# Fitting a nanobody to a helical patch on a PH domain-containing protein

A phenylalanine projects from a helix of the target, a PH domain-containing protein from a Saprospiraceae bacterium. Nearby leucines and a proline extend its nonpolar surface, with glutamates and other polar residues around them. The binder modelled against this site is a nanobody.

Target sequence: MGDNLFPEYSEQFLEDADHEKKWLAIIQQRVEELLEKDPGLLFSHLYRLDVEESILQSILKNVSANQLPTAISEEIWKRQKARIMSRKNNPQGWILDSDF

Starting nanobody: QVQLVESGGGLVQPGGSLRLSCAASGSISSLLRTGWYRQAPGEQRESVASMFPGMPAQYADSVKGRFTISRDNAKNTVALQMNSLKPEDTAVYYCHAVRTENLQRNEYWGQGTQVTVSS

Here is the predicted structure of the unmutated complex.
């Protein structure tokens, strides 16, 4: 379950604005569901993505409740993009991590 | 709504220990963030310890290594274990929680429990 909580962003669509928008919409819907029904699952996954607690605390403090799914989804996107860029810059698998 | 009720405060000598407990009415599993704050006379209320579900706890630098926050979802409680207490830990301690439901965010505070560290 933890491996596939959110769909992975395919590298072949990097810099494809239409595909990114569709992916973010799916993520936003899923985040909204988890915030209501299982926040523990959501936040444990964010921890596995290396989203910093201080960022989440800032979002919770500063972002209106109805915009929380959007703000959190953008953080998920930032981590997915960072992982894609890391794999392209380090093809030897310097970051060997089964957590994600 | 969620009600928070603290217990476990009291008078203790420097170096002693206390365990604070916060009982929640309503499911703690729906809470996004739980924590403890404290306020000494004439001071602003400050964060002591907090946690998101599924993430490591965070602590103020002044209590790190001495205090431990924990959640018990089965008992619907949040606890703060306080060891190696110092006079500067004297304050009213408040349980705090944040809940989001139907895209509305609510904060809840307990009534506070006094901790006094004095010889």
């Amino acid at each position: 379950m933890g491996d596939n909580l959110f769909p992975e962003y395919s590298e072949q669509f990097l810099e494809d604005a239409d595909h990114e928008k569709k992916w973010l919409a799916i993520i936003q819907q899923r985040v909204e569901e988890l915030l209501e029904k299982d926040p523990g699952l959501l936040f444990s996954h964010l921890y596995r993505l290396d989203v910093e607690e201080s960022i989440l605390q800032s979002i919770l403090k500063n972002v209106s409740a109805n915009q929380l799914p959007t703000a959190i989804s953008e953080e998920i996107w930032k981590r997915q993009k960072a992982r894609i860029m890391s794999r392209k810059n380090n093809p030897q698998g310097w970051i060997l991590d089964s957590d994600f | 709504q969620v009600q928070l009720v603290e217990s476990g405060g009291g008078l203790v000598q420097p170096g002693g220990s206390l365990r604070l407990s916060c009982a929640a009415s309503g499911s703690i599993s729906s809470l996004l963030r739980t924590g403890w704050y404290r306020q000494a006379p004439g001071e602003q209320r400050e964060s002591v310890a907090s946690m998101f579900p599924g993430m490591p706890a965070q602590y103020a630098d002044s209590v790190k290594g001495r205090f431990t926050i924990s959640r018990d979802n089965a008992k619907n409680t949040v606890a703060l274990q306080m060891n190696s207490l110092k006079p500067e830990d004297t304050a009213v301690y408040y349980c705090h929680a944040v809940r989001t439901e139907n895209l509305q965010r609510n904060e809840y505070w307990g009534q506070g429990t006094q901790v006094t560290v004095s010889s």

All structures and binding outcomes here are computed rather than measured. Residues are numbered sequentially along each chain, not by an antibody scheme.

The phenylalanine is target Phe43. At the start it is surrounded by Leu32 from the binder's CDR1 loop and by Phe52, Pro53 and Met55 from CDR2, while CDR3 reaches target Glu32, Leu60, Val63 and Asn66. Each mutant is made from, and compared with, the best design so far, called the parent.

## CDR1 and CDR2 around target Phe43 and Leu60

The first mutant changes binder glycine 54 to arginine, and the modelled interface deteriorates. In the parent, this CDR2 glycine only grazes target Gly40, Phe43, Ser44 and Tyr47. The mutant cannot be placed reliably, so its contacts are unknown, but a long, charged side chain may be hard to accommodate so near the helix.

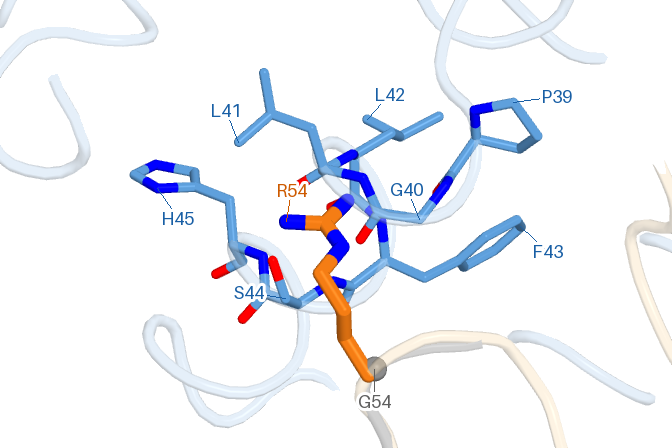
Binder glycine 54 to arginine is laid onto the parent's pose near target Gly40, Phe43 and Ser44, with the old residue gray, the new one orange and the target's residues blue. In every panel, a dashed line is a polar contact in that particular model; the text follows the consensus of the predictions, so the two can differ.

Changing binder leucine 32 to arginine lowers predicted affinity. The leucine rests against target Leu35, Pro39 and Phe43, whereas the arginine mutant finds no dependable binding position. These nonpolar neighbors probably offer little to repay the cost of stripping water from a charge. The starting design remains the parent.

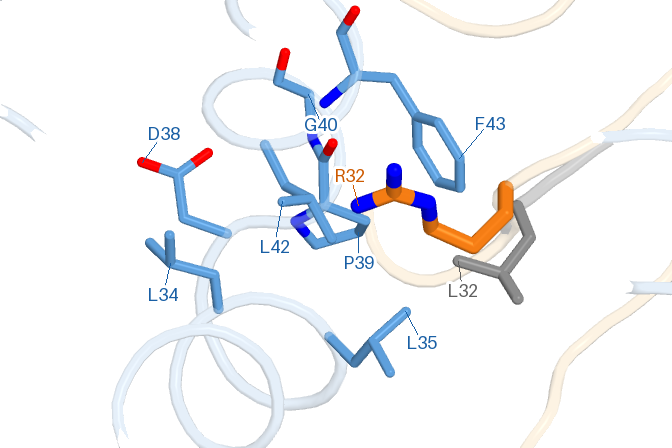
Binder leucine 32 to arginine is laid onto the parent's pose beside target Leu35, Pro39 and Phe43.

The neighboring CDR1 mutation, arginine 33 to leucine, comes out ahead in the prediction. Arginine lies against target Gln57 and Leu60. Leucine keeps only the Leu60 contact, and binder Ser50 gains a hydrogen bond to Gln57. A compact hydrocarbon plausibly suits the target leucine while leaving the glutamine accessible. This mutant becomes the parent.

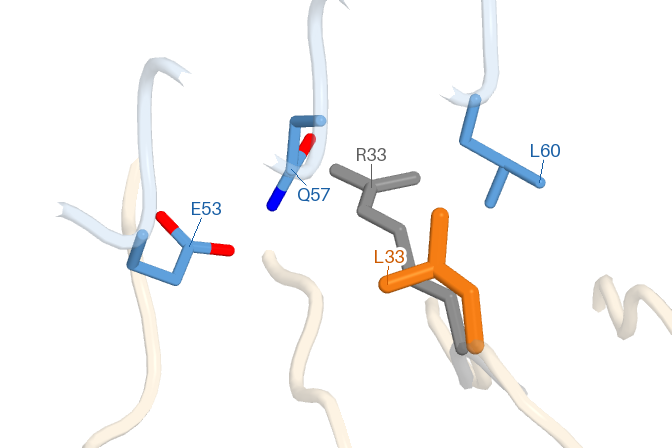
Binder arginine 33 to leucine is shown with target Glu53, Gln57 and Leu60.

A mutant combining proline 53 to tyrosine in CDR2 with leucine 103 to proline in CDR3 is expected to be a much weaker binder. In the parent, Pro53 covers target Pro39, Gly40 and Phe43, and Leu103 meets target Glu32 and Asn66. No trustworthy pose emerges for the mutant. Tyrosine may crowd the helix, or proline may distort CDR3, but the effects cannot be separated.

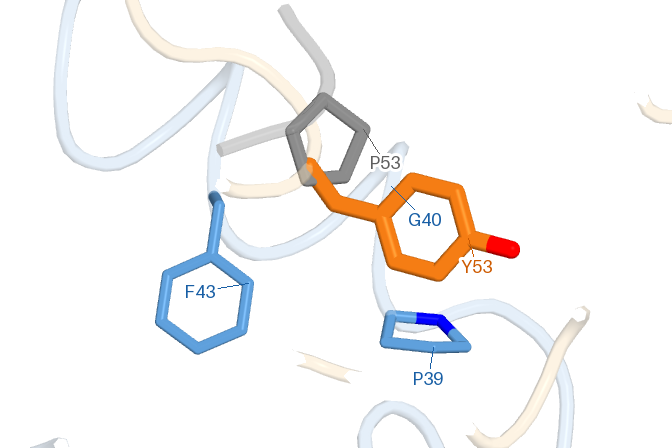
Binder proline 53 to tyrosine is shown with target Pro39, Gly40 and Phe43.

With binder leucine 33 to tyrosine, predicted affinity is far lower. The parent's leucine touches target Leu60, while the mutant's placement is too uncertain to assign contacts. A rigid ring tipped with a hydroxyl, which needs water or another hydrogen-bond partner, may fit this spot poorly.

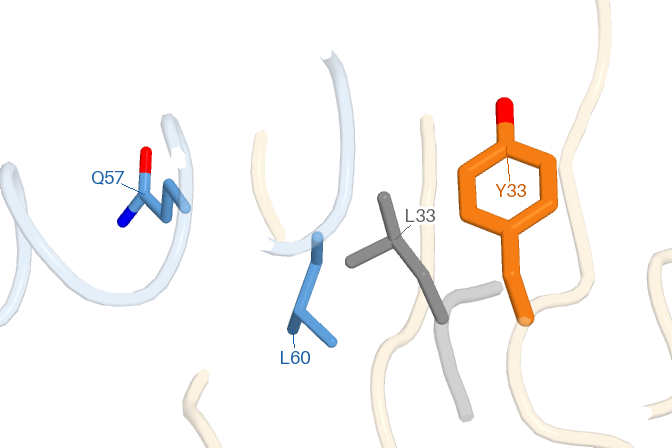
Binder leucine 33 to tyrosine appears beside target Gln57 and Leu60.

Pairing binder leucine 32 to methionine with asparagine 102 to aspartate leaves the design behind in the prediction. Methionine retains target Leu35 and Phe43 but trades Pro39 for Leu60. In CDR3, Asn102 brushes target Glu36, whereas aspartate makes no lasting contact. Altered packing or repulsion between the acids could be responsible, and neither mutation is kept.

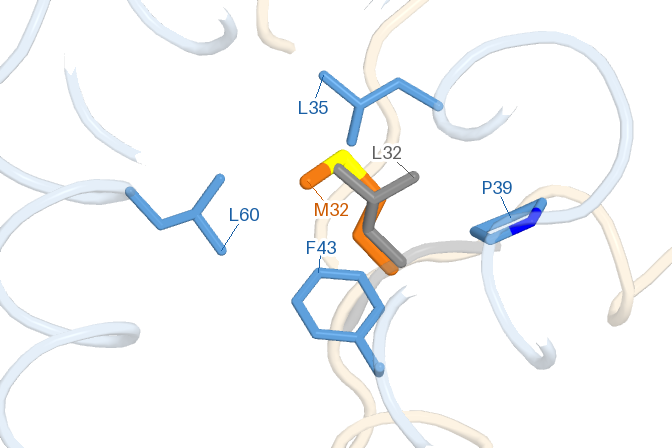
Binder leucine 32 to methionine is shown among target Leu35, Pro39, Phe43 and Leu60.

On changing binder leucine 33 to phenylalanine, the modelled interface deteriorates. The ring reaches target Gln57 as well as Leu60, so wider contact does not guarantee a better prediction. Both aromatic residues trail leucine, which suggests a preference for a smaller aliphatic shape, with tyrosine's hydroxyl a further burden. Leu33 stays.

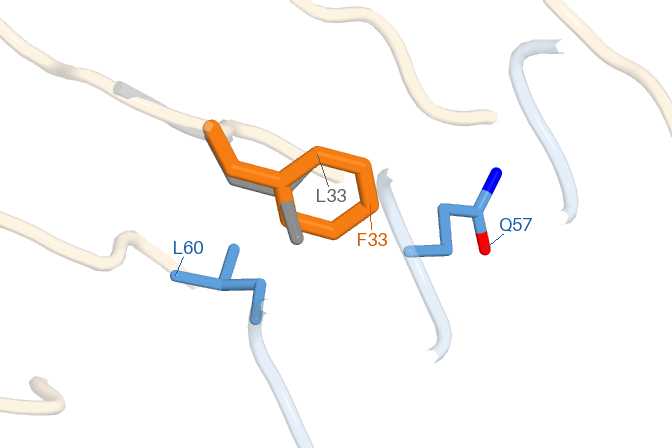
Binder leucine 33 to phenylalanine appears beside target Gln57 and Leu60.

## The CDR2 turn and the CDR3 flank

The next mutant carries binder proline 53 to valine and threonine 100 to isoleucine, and its predicted affinity is higher. Valine keeps target Pro39 and Gly40 but loses Phe43. In CDR3, threonine scarcely reaches target Leu35 and Leu68, whereas isoleucine settles against both, a plausible gain from replacing a hydroxyl with hydrocarbon. Meanwhile binder Leu32 loses target Pro39, and binder Glu101 approaches the like charge of target Glu36. This comparison alone cannot divide the credit, and both mutations enter the parent.

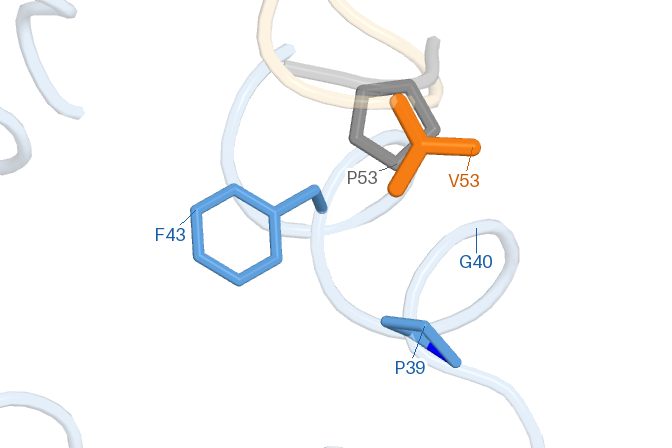
Binder proline 53 to valine is shown with target Pro39, Gly40 and Phe43.

Binder glycine 54 to leucine, together with leucine 103 to glycine, leaves predicted affinity about the same. Leu54 turns a glancing approach into packing against target Gly40, Phe43 and Ser44, with a backbone hydrogen bond to Tyr47. Gly103 gives up packing against target Glu32, Asn66 and Pro69 but forms a main-chain hydrogen bond with Asn66. Gains in one loop may offset losses in the other, although contacts also rearrange elsewhere. The parent is retained.

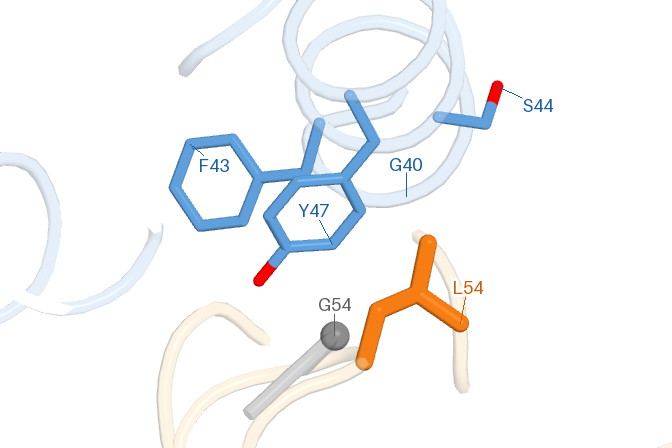
Binder glycine 54 to leucine is shown near target Gly40, Phe43, Ser44 and Tyr47, with the parent laid onto the new pose.

Mutating binder glutamine 104 to methionine makes little difference to the modelled interface and is not adopted. Either side chain merely skims target Ala65, so the added hydrophobicity presumably finds little to bury against.

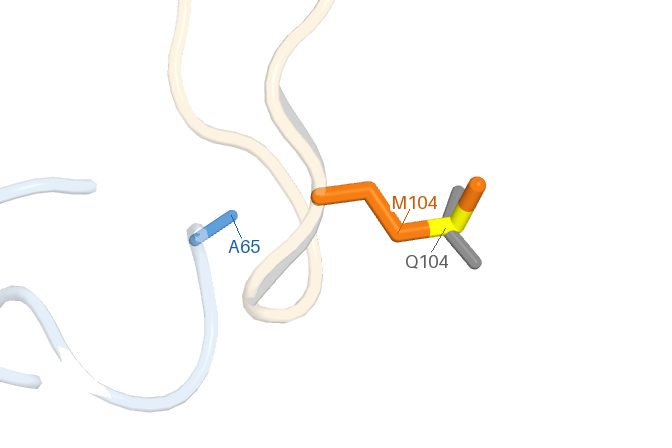
Binder glutamine 104 to methionine appears beside target Ala65.

Reverting binder valine 53 to proline comes out level in the prediction. Proline regains target Phe43 and binder Leu32 regains target Pro39, while binder Leu32 and Leu33 lose target Leu60. Because this mutant still carries Ile100, the earlier improvement most likely comes from the isoleucine. The parent keeps Val53.

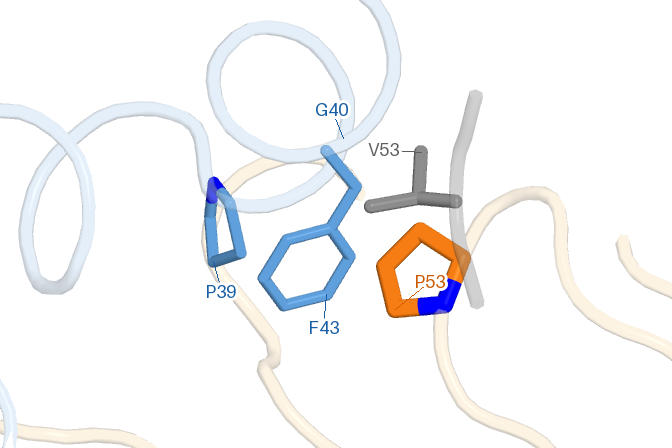
Binder valine 53 to proline is shown with target Pro39, Gly40 and Phe43.

Serine 30 to aspartate in CDR1, combined with leucine 103 to phenylalanine in CDR3, is expected to give a weaker binder. Serine's faint contact with target Pro39 disappears. Phenylalanine holds target Glu32 and Asn66 but misses Pro69. Binder Asn102 also loses a backbone hydrogen bond to target Glu36, perhaps outweighing the relief as binder Glu101 leaves that same acid. Neither mutation can be blamed alone, and both are dropped.

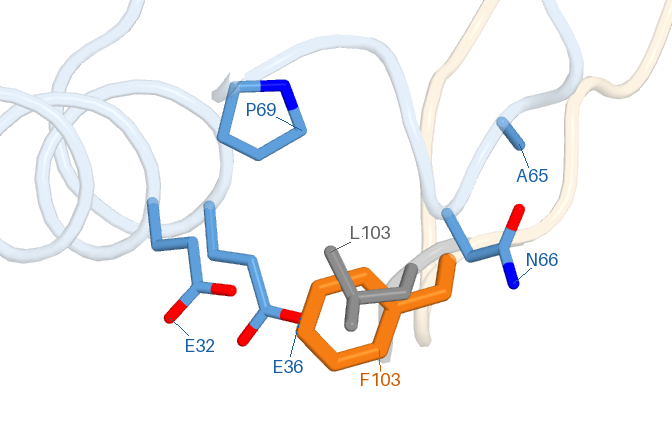
Binder leucine 103 to phenylalanine is shown among target Glu32, Glu36, Asn66 and Pro69.

With binder glycine 54 to isoleucine, predicted affinity is essentially unchanged, and the parent stands. Isoleucine fits against target Phe43, Ser44 and Tyr47, but binder Leu32 loses target Phe43, binder Leu33 loses target Leu60, and the hydrogen bond from binder Ser50 disappears. Bulk seems tolerable here, so arginine's earlier difficulty more likely reflects its charge or reach.

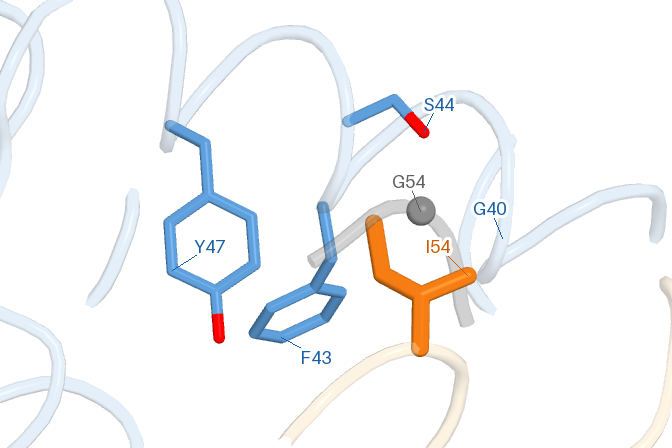
Binder glycine 54 to isoleucine appears with target Gly40, Phe43, Ser44 and Tyr47.

## The target's Gln57 helix and the polar rim

Changing binder methionine 55 to leucine improves the modelled interface. Methionine stretches across target Phe43, Tyr47, Glu53 and Leu56, while leucine sits against Phe43, Leu56 and Gln57. Binder Val53 now reaches target Phe43, and binder Pro56 gains packing against target Glu53 and a backbone hydrogen bond to Gln57. The shorter, branched side chain appears to seat CDR2 better, even though binder Leu32 and Leu33 release target Leu60 and binder Ser50 loses its hydrogen bond. This mutant becomes the parent.

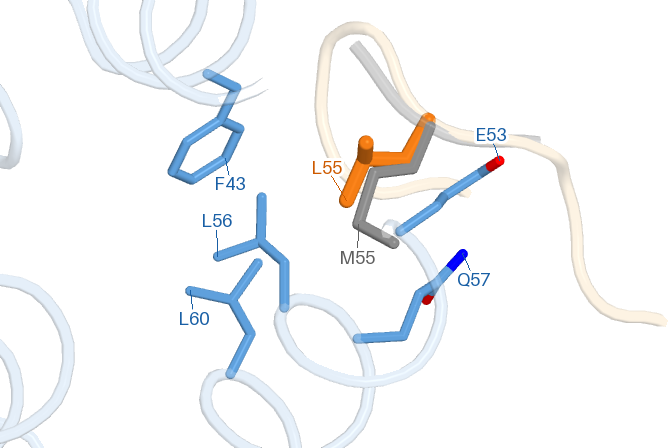
Binder methionine 55 to leucine is shown near target Phe43, Glu53, Leu56 and Gln57, with the parent laid onto the new pose.

A mutant with binder serine 30 to glycine and glutamine 58 to aspartate roughly ties in the prediction. Position 30 remains in light contact with target Glu36 and Pro39. Gln58 only grazes target Gln57, whereas aspartate forms a salt bridge with target Lys61. Exposed ion pairs often yield little because water already stabilizes both charges, which may apply here. Neither mutation is carried forward.

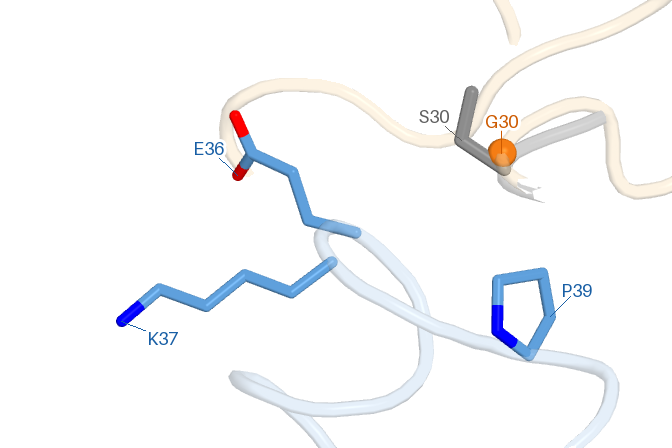
Binder serine 30 to glycine appears beside target Glu36, Lys37 and Pro39.

After the CDR3 mutation arginine 99 to aspartate, predicted affinity is far lower. Arginine donates a hydrogen bond to the backbone of target Glu36, while aspartate has no stable target partner. The nanobody shifts, and its Val53 leaves target Pro39, Gly40 and Phe43, although CDR1 gains some packing. A short carboxylate cannot replace that donor and may be repelled by this acidic stretch. Arg99 stays.

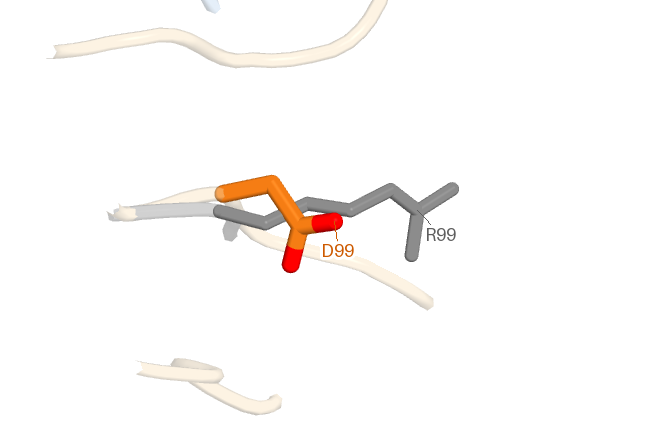
Binder arginine 99 to aspartate is shown with the parent laid onto the new pose and no target residue near enough to draw.

Binder glutamine 104 to lysine leaves the modelled interface much as it was, and the parent is kept. Like glutamine and methionine, lysine hardly reaches target Ala65, consistent with a position facing mostly solvent.

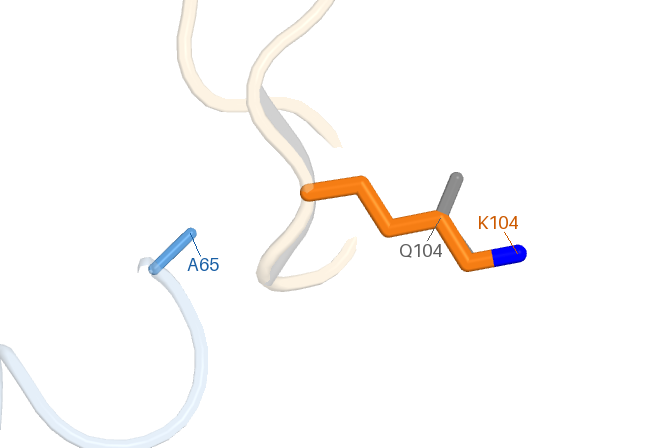
Binder glutamine 104 to lysine appears beside target Ala65.

Combining binder leucine 55 to lysine with proline 56 to histidine puts the mutant far behind in the prediction. Lysine abandons leucine's contacts with target Phe43, Leu56 and Gln57. Histidine lies against target Tyr47 and hydrogen-bonds to it, replacing proline's hold on Glu53 and Gln57. The nanobody moves, and its Val53 loses its packing. A charge in the nonpolar patch is a plausible cause, but so is the loss of proline's rigidity.

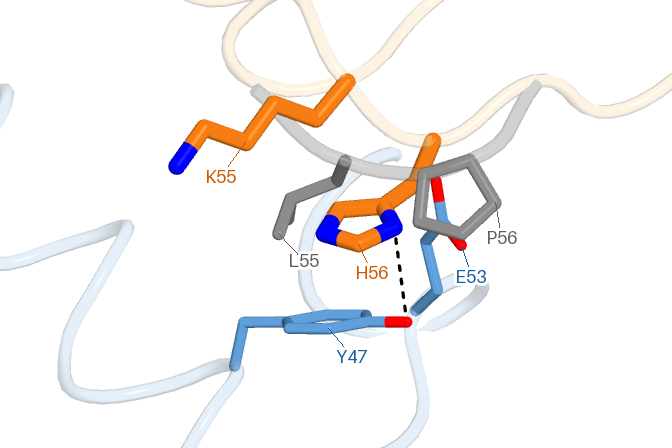
Binder leucine 55 to lysine and proline 56 to histidine are shown near target Tyr47 and Glu53, with the parent laid onto the new pose.

## The interface as a whole

The best design carries arginine 33 to leucine, proline 53 to valine, methionine 55 to leucine and threonine 100 to isoleucine. Its interface is modelled with confidence, and it is expected to be a much stronger binder than the starting nanobody.

Final nanobody: QVQLVESGGGLVQPGGSLRLSCAASGSISSLLLTGWYRQAPGEQRESVASMFVGLPAQYADSVKGRFTISRDNAKNTVALQMNSLKPEDTAVYYCHAVRIENLQRNEYWGQGTQVTVSS

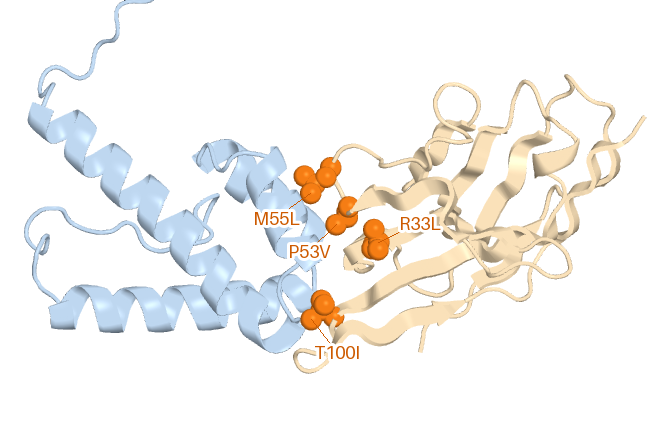
The final complex shows the target in pale blue and the binder in pale orange, with side chains that differ from the start as orange spheres.

The predictions favor moderately sized nonpolar side chains around target Phe43: leucine at binder positions 32 and 55, and valine or proline at 53. They also favor leucine at binder position 33, although it ends without a firm target contact, and isoleucine at 100 against target Leu35. Binder Phe52 covers target Leu60 and Lys61, while binder Leu103 meets target Glu32, Asn66 and Pro69.

Hydrogen bonds involving backbone atoms frame this packing, linking binder Arg99 and Asn102 to target Glu36, binder Pro56 to target Gln57, and binder Arg105 to target Leu60 and Val63. Of these, only Arg99 is tested alone. Aliphatic bulk at binder position 54 and the substitutions at 104 bring no predicted gain. The predictions argue against arginine at binder positions 32 and 54, aromatic rings at 33 and aspartate at 99. Less certainly, because each comes with a second mutation, they also disfavor tyrosine at 53, lysine at 55, histidine at 56 and proline at 103.